Target, the ribonuclease P protein component from Planctomycetota: MPTFPQTHRMKAPAAFDRAYARRKSAADGVLVVYAVENGLPHPRLGCSVSRKAGGAVVRNRVKRLYREAFRLEQGQLPAGVDLVLIPRAGGPPTLAAVRASLVALARQAARKLGPPKGAV

Starting binder: MPEVVREFLKELEADELLFEGIRDDDDPNSVQAKATRRLLRLIRRLKRLVLDEGVTEKEAKRLGEESRRAGKRVFAIIRKYDQ

A model of the two together, with the target as the first chain:
């Protein structure tokens, strides 16, 4: 099965612990993105959305927005990494903004993990 | 500001957002909530130190190691007492 219903549910502690311990992140005005190696042929998504972002309805909408951006951009995301997305303060982002930030920041954060084998 | 110090500040800012999002729904008096709150107070204090007074590269490395140890301890507590 190429689809894992649990891919959008990287729950603490194991998934976030690894990303935190690896210390590789990038940010812009829309998102913070952590990256950590996952040993798989594809990326995975996790979300950390504080109550400061809003009530449960708002937080679930943000998570759905991040999942949609991830689904649409999977082909442009680095393979072999878990990506933890965290919203920035400010007004609600558009899907287009999240898609652009996700791709740019995931590449930036993954680059800090070091080159893939044979990248020289 | 030296690159090491700038990276330390960015790390603190990212960590603050991460920990604010992980366990903000817990009982405020649980062991996990208290530990997270203590870490957030430390992170915010370190941010003020960097921004208001500045730190040397040596201090940034030392405080960064301290902050990272504290964060790993919080994750250990969360794992131990997770529902």
């Amino acid at each position: 099965m190429p689809t894992f219903p649990q891919t959008h549910r990287m729950k603490a502690p194991a998934a976030f612990d690894r990303a935190y311990a690896r210390r590789k992140s990038a940010a812009d005005g829309v998102l913070v993105v952590y990256a950590v190696e996952n040993g798989l042929p594809h990326p995975r998504l996790g979300c950390s959305v504080s109550r400061k972002a809003g009530g449960a309805v708002v937080r679930n909408r943000v998570k759905r927005l991040y999942r949609e951006a991830f689904r649409l951009e999977q082909g442009q995301l680095p393979a072999g990494v878990d990506l933890v997305l965290i919203p920035r303060a400010g007004g609600p982002p558009t899907l287009a903004a999240v898609r652009a930030s996700l791709v740019a920041l995931a590449r930036q954060a993954a680059r800090k993990l070091g080159p893939p084998k044979g990248a020289v | 500001m030296p690159e090491v110090v700038r990276e330390f500040l960015k790390e603190l800012e990212a960590d603050e957002l991460l920990f604010e999002g992980i366990r903000d729904d817990d009982d405020p008096n649980s062991v996990q909530a208290k530990a997270t709150r203590r870490l957030l107070r430390l992170i915010r204090r370190l941010k003020r130190l960097v921004l208001d007074e500045g730190v040397t590269e040596k201090e940034a490395k030392r405080l960064g190691e301290e902050s990272r140890r504290a964060g790993k301890r919080v994750f250990a507590i969360i794992r131990k007492y997770d529902q």

Nothing here is measured: every structure and every effect on binding is a model's prediction.

## Trial 1: D24L

Is the D24L variant going to bind worse than the starting binder, the first template?

Prediction: No, about equally. In binder helix 1, Asp24 lies against target Ser50 and Arg51 and hydrogen-bonds to the Arg51 backbone. Leucine only grazes Arg51, so these contacts seem to add little at this stage. Asp24 stays.

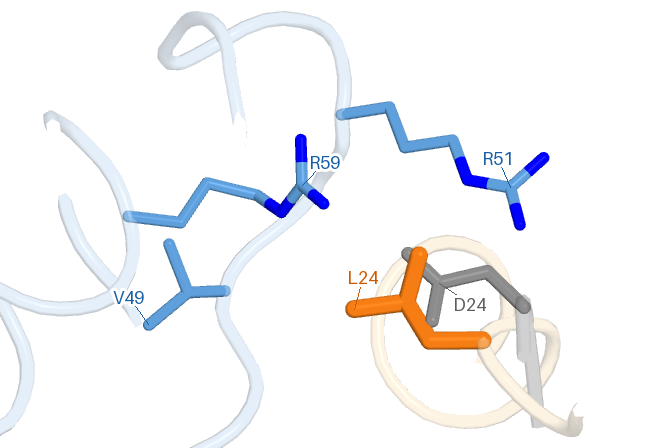
D24L near target Val49, Arg51 and Arg59 (blue), with the old side chain in gray, the new one in orange and the old binder overlaid on the new pose. The close-ups each come from a single predicted structure, whose polar contacts are dashed; the description keeps to bonds found in a majority of the models.

## Trial 2: D15W

How does D15W alter the interaction with the target?

Prediction: The interaction is greatly diminished. In binder helix 1, Asp15 touches target Tyr20, forms a salt bridge with Arg23 and hydrogen-bonds to Tyr34. The tryptophan variant cannot be placed reliably on the target, so its contacts are unknown, though the large ring may simply not fit. The edit is dropped.

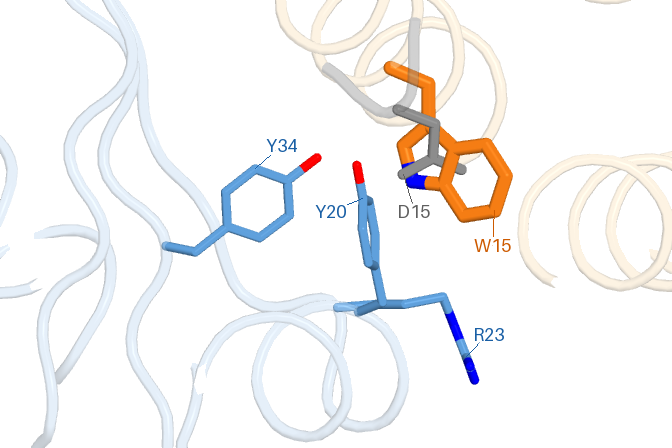
D15W with target Tyr20, Arg23 and Tyr34.

## Trial 3: R68H

What binding outcome is expected of R68H relative to the template?

Prediction: Likely much improved. In binder helix 3, Arg68 rests against target Arg23, another positive side chain. Histidine keeps that contact, adds packing against target Tyr20 and Ala21, and hydrogen-bonds to both their backbones. A compact, mostly neutral ring probably fits better and eases repulsion.

Binder Glu65 also takes over from Asp15 in pairing with target Arg23, while binder Lys72 reaches target Tyr20 and binder Asp24 leaves target Ser50. R68H joins the template.

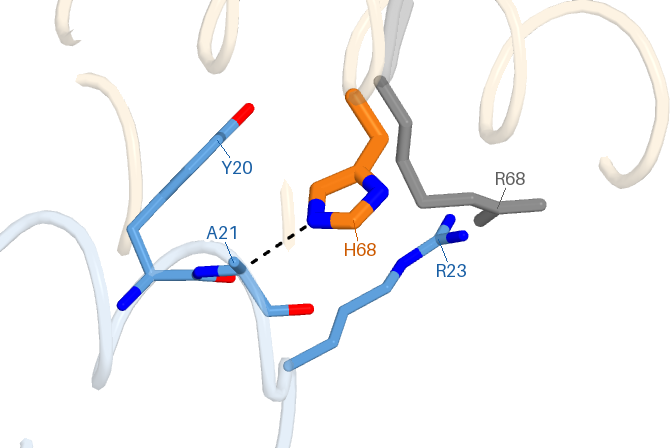
R68H with target Tyr20, Ala21 and Arg23.

## Trial 4: E65K

What happens to binding when the binder carries E65K?

Prediction: Binding probably deteriorates sharply. Glu65 in binder helix 3 forms a salt bridge with target Arg23, whereas lysine makes no lasting contact. Binder Asp15 regains its bridge to that arginine without rescuing the design. A positive charge in this neighbourhood is plausibly unfavorable, and Glu65 stays.

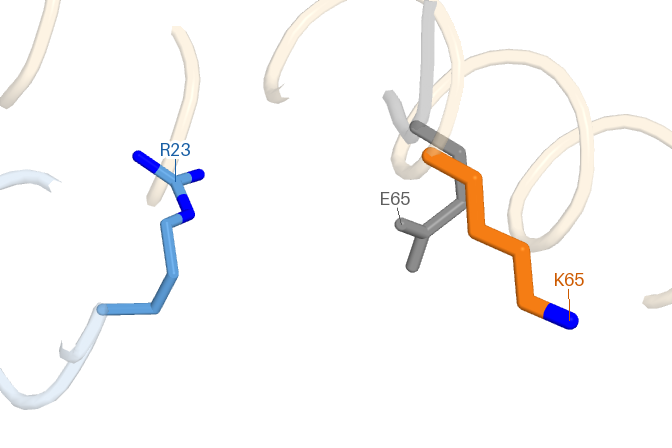
E65K with target Arg23.

## Trial 5: I22N

Can the I22N variant out-bind the template?

Prediction: No, it falls far short. Ile22 in binder helix 1 nestles against target Pro13 and Phe16, while asparagine merely brushes these and Ser48. A polar amide is presumably a poor cover for two nonpolar rings. Ile22 stays.

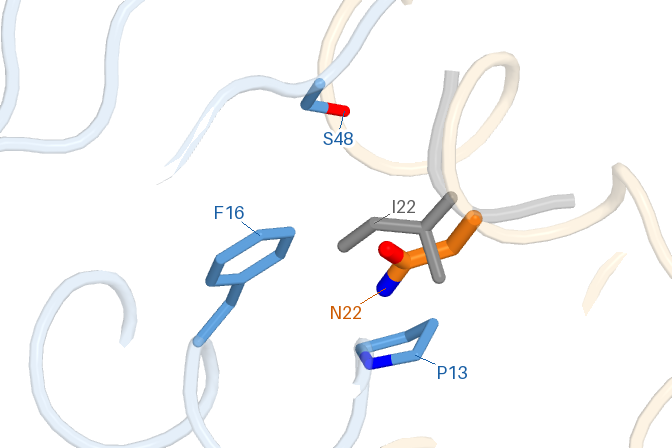
I22N with target Pro13, Phe16 and Ser48.

## Trial 6: F75L

If F75L were adopted, would it be worth keeping?

Prediction: No, binding declines steeply with it. Phe75 in binder helix 3 spans target Phe16, Asp17 and Tyr20, and leucine fails to reach Phe16. Binder Glu65 also loses its salt bridge, and binder His68 a backbone hydrogen bond to target Tyr20. The broad ring may help seat the whole helix, and it is retained.

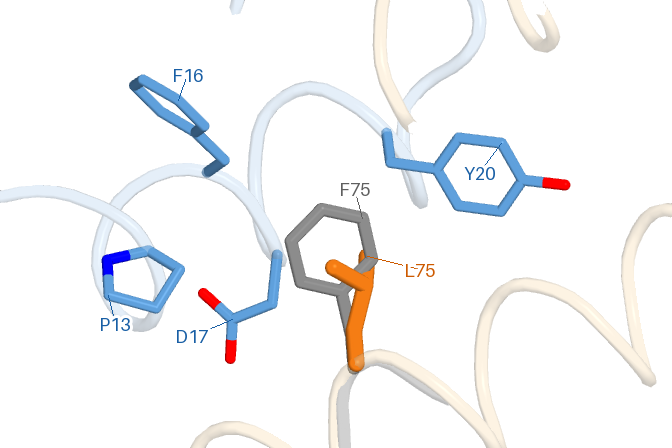
F75L with target Pro13, Phe16, Asp17 and Tyr20.

## Trial 7: H68M

Is the H68M variant going to bind the target worse?

Prediction: Yes, worse. Methionine keeps contact with target Arg23 and a backbone hydrogen bond to Tyr20, but gives up histidine's packing against Tyr20 and Ala21. The salt bridge to target Arg23 shifts from binder Glu65 back to Asp15. A flexible chain seems to cover this patch less well than a ring, and His68 stays.

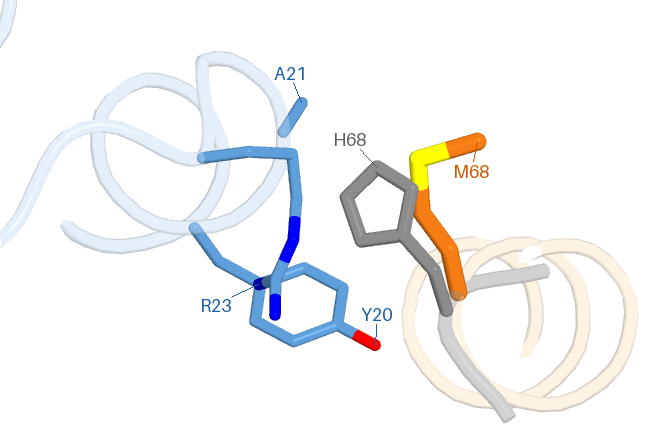
H68M with target Tyr20, Ala21 and Arg23.

## Trial 8: E65M

How does E65M alter the interaction with the target?

Prediction: The interaction is diminished. Uncharged methionine cannot replace the salt bridge from binder Glu65 to target Arg23 and finds no stable partner, although binder Asp24 regains target Ser50. The penalty is milder than with lysine, perhaps because the charge is only removed and not reversed. The template is unchanged.

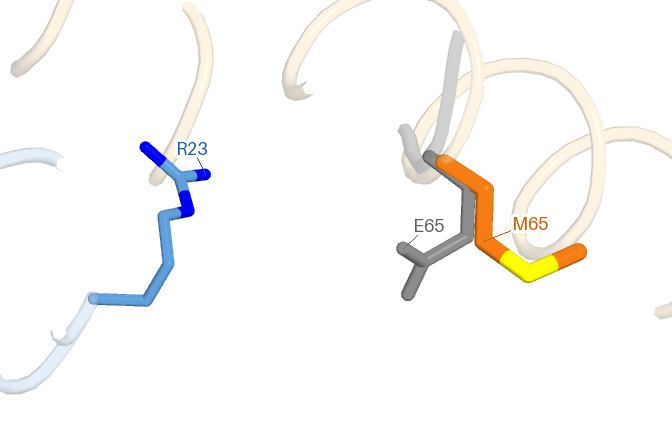
E65M with target Arg23.

## Trial 9: D15A

What binding outcome is expected of D15A relative to the template?

Prediction: Likely improved. Binder Asp15 touches target Tyr20 and hydrogen-bonds to Tyr34 through both side chain and backbone. Alanine keeps only the backbone bond, so the contacts do not explain the gain. It may stabilize the helix and avoid the cost of partly burying a charge. D15A joins R68H in the template.

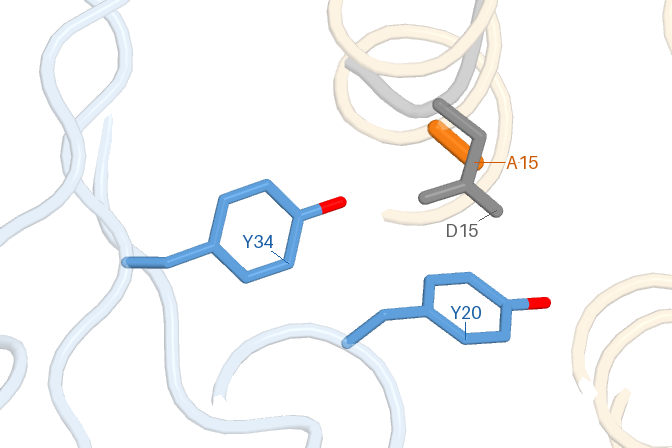
D15A with target Tyr20 and Tyr34.

## Trial 10: I78L

What happens to binding when the binder carries I78L?

Prediction: Binding probably stays level. Neither isoleucine nor leucine at this position in binder helix 3 makes a persistent target contact, and the two are alike in size and chemistry. Ile78 stays.

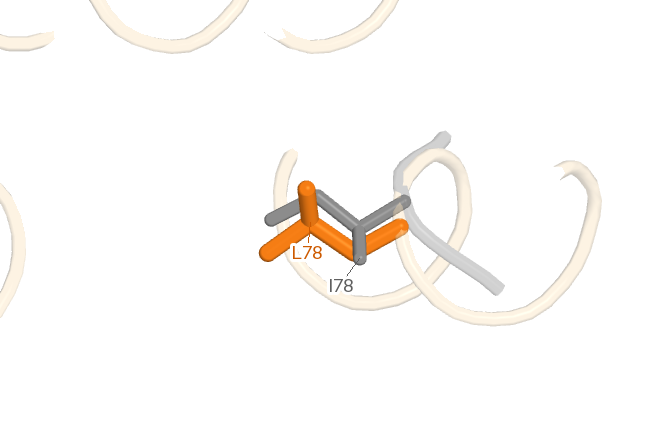
I78L, with no target residue near enough to be drawn.

## Trial 11: F75Q

Can the F75Q variant out-bind the template?

Prediction: No, it falls far behind. Glutamine still touches target Asp17 and Tyr20 and adds a hydrogen bond to Asp17. However, both binder position 75 and Ile22 lose target Phe16, and binder Leu18 and Ser67 lose backbone hydrogen bonds to the target. As with leucine, uncovering Phe16 appears costly. Phe75 stays.

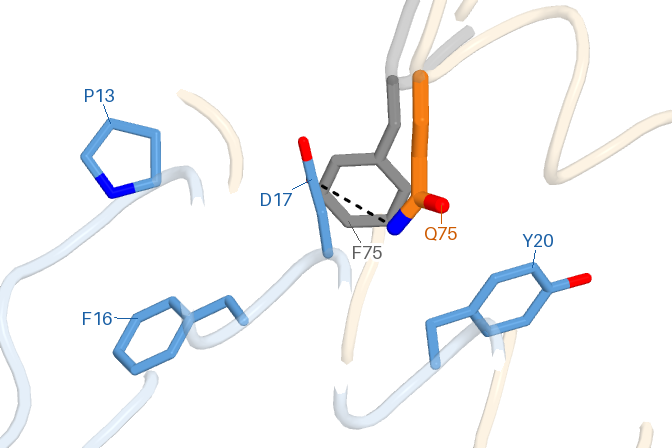
F75Q with target Pro13, Phe16, Asp17 and Tyr20.

## Trial 12: H68F

If H68F were adopted, would it be worth keeping?

Prediction: Not especially; binding barely changes. Like histidine, phenylalanine lies against target Tyr20, Ala21 and Arg23, though its ring cannot hydrogen-bond to their backbone. This suggests that ring packing matters more here than those bonds. His68 stays.

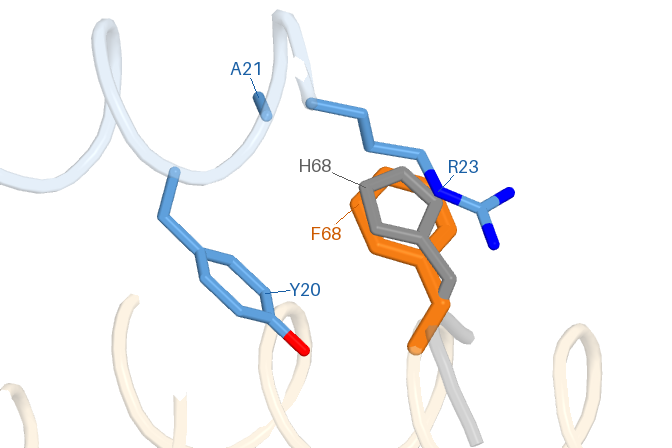
H68F with target Tyr20, Ala21 and Arg23.

## Trial 13: D26Y

Is the D26Y variant going to bind the target worse?

Prediction: No, better. Asp26, in a binder loop, has no stable target contact, and tyrosine only skims target Pro13 and Arg51, which hardly explains the gain. The benefit may be indirect, since binder Asp24 now forms a salt bridge with target Arg51. D26Y joins R68H and D15A in the template.

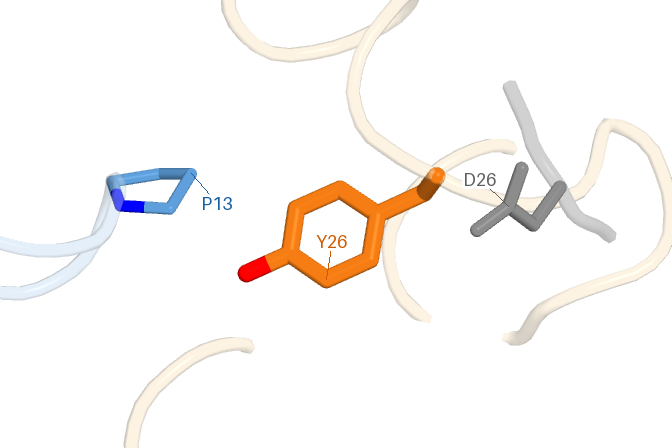
D26Y with target Pro13, the old binder overlaid on the new pose.

## Trial 14: G71M

How does G71M alter the interaction with the target?

Prediction: The interaction is greatly diminished. Gly71 in binder helix 3 just reaches target Tyr20, and methionine presses against it. Binder Phe19 and Ser67 then lose that tyrosine, and binder Glu65 loses its salt bridge. New bonds from binder Asp24 and Asp25 to target Arg59 do not compensate. Glycine probably leaves room that the tyrosine needs, and it stays.

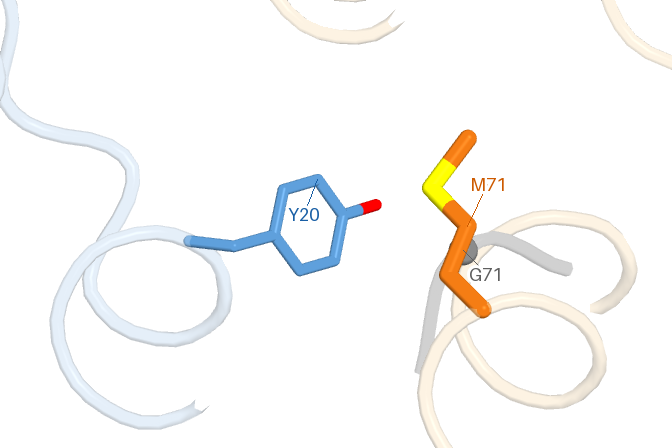
G71M with target Tyr20.

## Trial 15: G64K

What binding outcome is expected of G64K relative to the template?

Prediction: Likely comparable. Gly64 in binder helix 3 makes glancing contact with target Arg23. Lysine brings a like charge close to that arginine at no clear cost, perhaps because its flexible tip can remain in water. Gly64 stays.

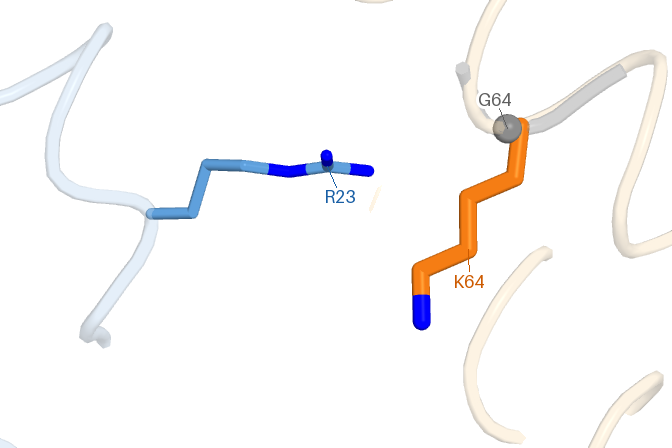
G64K with target Arg23.

## Trial 16: E65I

What happens to binding when the binder carries E65I?

Prediction: Binding probably stays level. Isoleucine loses the salt bridge to target Arg23 and forms no lasting contact in its place. Lysine and methionine lose the same bridge and fare worse on an earlier template, so the bridge alone cannot explain this position. Either the side chain's shape or the changed template may matter. Glu65 stays.

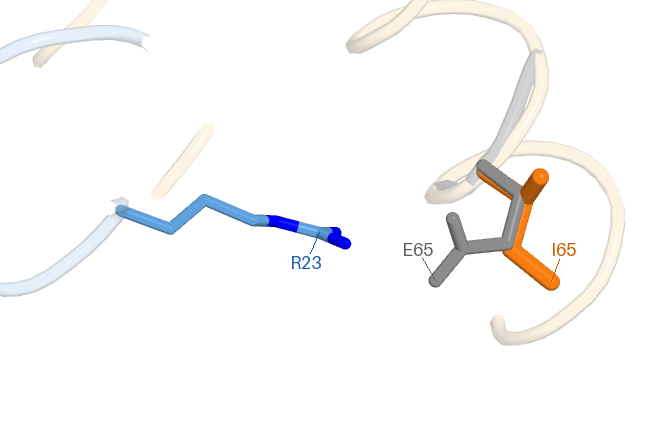
E65I with target Arg23.

## Trial 17: D24R

Can the D24R variant out-bind the template?

Prediction: No, it falls short. Binder Asp24 now holds target Arg51 by packing, hydrogen bonds and a salt bridge, and also touches Ser50. Arginine retains only the Ser50 contact, and binder Glu20 loses its salt bridge to target Lys52. Since neutral leucine is tolerated in the starting binder, repulsion from this basic patch is a plausible cause. Asp24 stays.

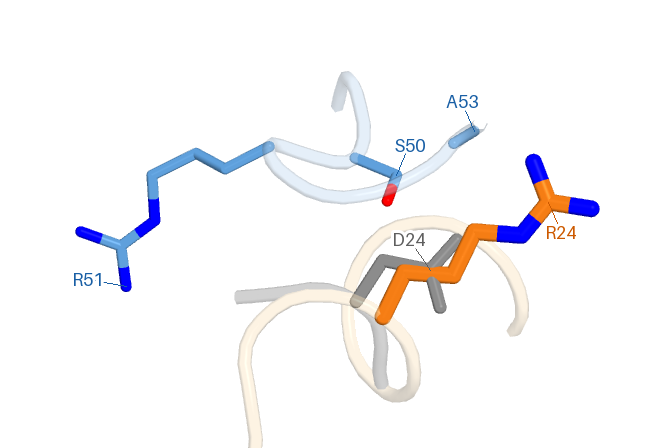
D24R with target Ser50, Arg51 and Ala53.

## Trial 18: H68W

If H68W were adopted, would it be worth keeping?

Prediction: Not especially; binding hardly changes. Tryptophan preserves histidine's packing against target Tyr20, Ala21 and Arg23 and its hydrogen bond to the Ala21 backbone, while binder Lys72 loses touch with target Tyr20. The larger ring seems to fit without adding anything. His68 stays.

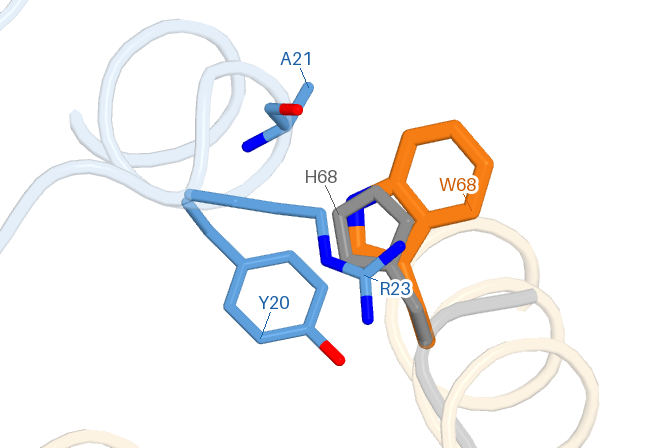
H68W with target Tyr20, Ala21 and Arg23.

## What the target wants

The best design carries D15A, D26Y and R68H, and is predicted to bind far better than the start, with a confidently modelled interface.

Its sequence: MPEVVREFLKELEAAELLFEGIRDDYDPNSVQAKATRRLLRLIRRLKRLVLDEGVTEKEAKRLGEESHRAGKRVFAIIRKYDQ

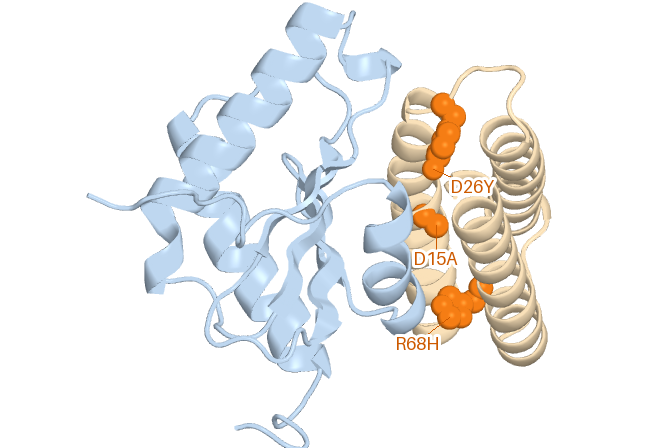
The final complex, with the target in pale blue, the binder in pale orange and the side chains changed by D15A, D26Y and R68H as orange spheres.

The predictions favor a binder that closely covers target Phe16 and Tyr20. On the binder, that means nonpolar Ile22, aromatic Phe75 and a ring at position 68, where histidine, phenylalanine and tryptophan do about equally well. They also favor small residues at binder positions 15 and 71, alanine and glycine respectively, and tyrosine over aspartate at 26. Binder Leu18 and Phe19 add modelled packing against target Tyr20, though no trial tests them.

Around this core, the modelled binder offers acids to the target's basic residues: Glu11 and Glu65 to Arg23, Asp24 to Arg51, and Glu20 to Lys52. Neutral replacements at binder positions 24 and 65 are sometimes tolerated. The predictions disfavor positive side chains at binder positions 24, 65 and 68, bulk at 15 and 71, and replacements at 22 or 75 that let go of target Phe16.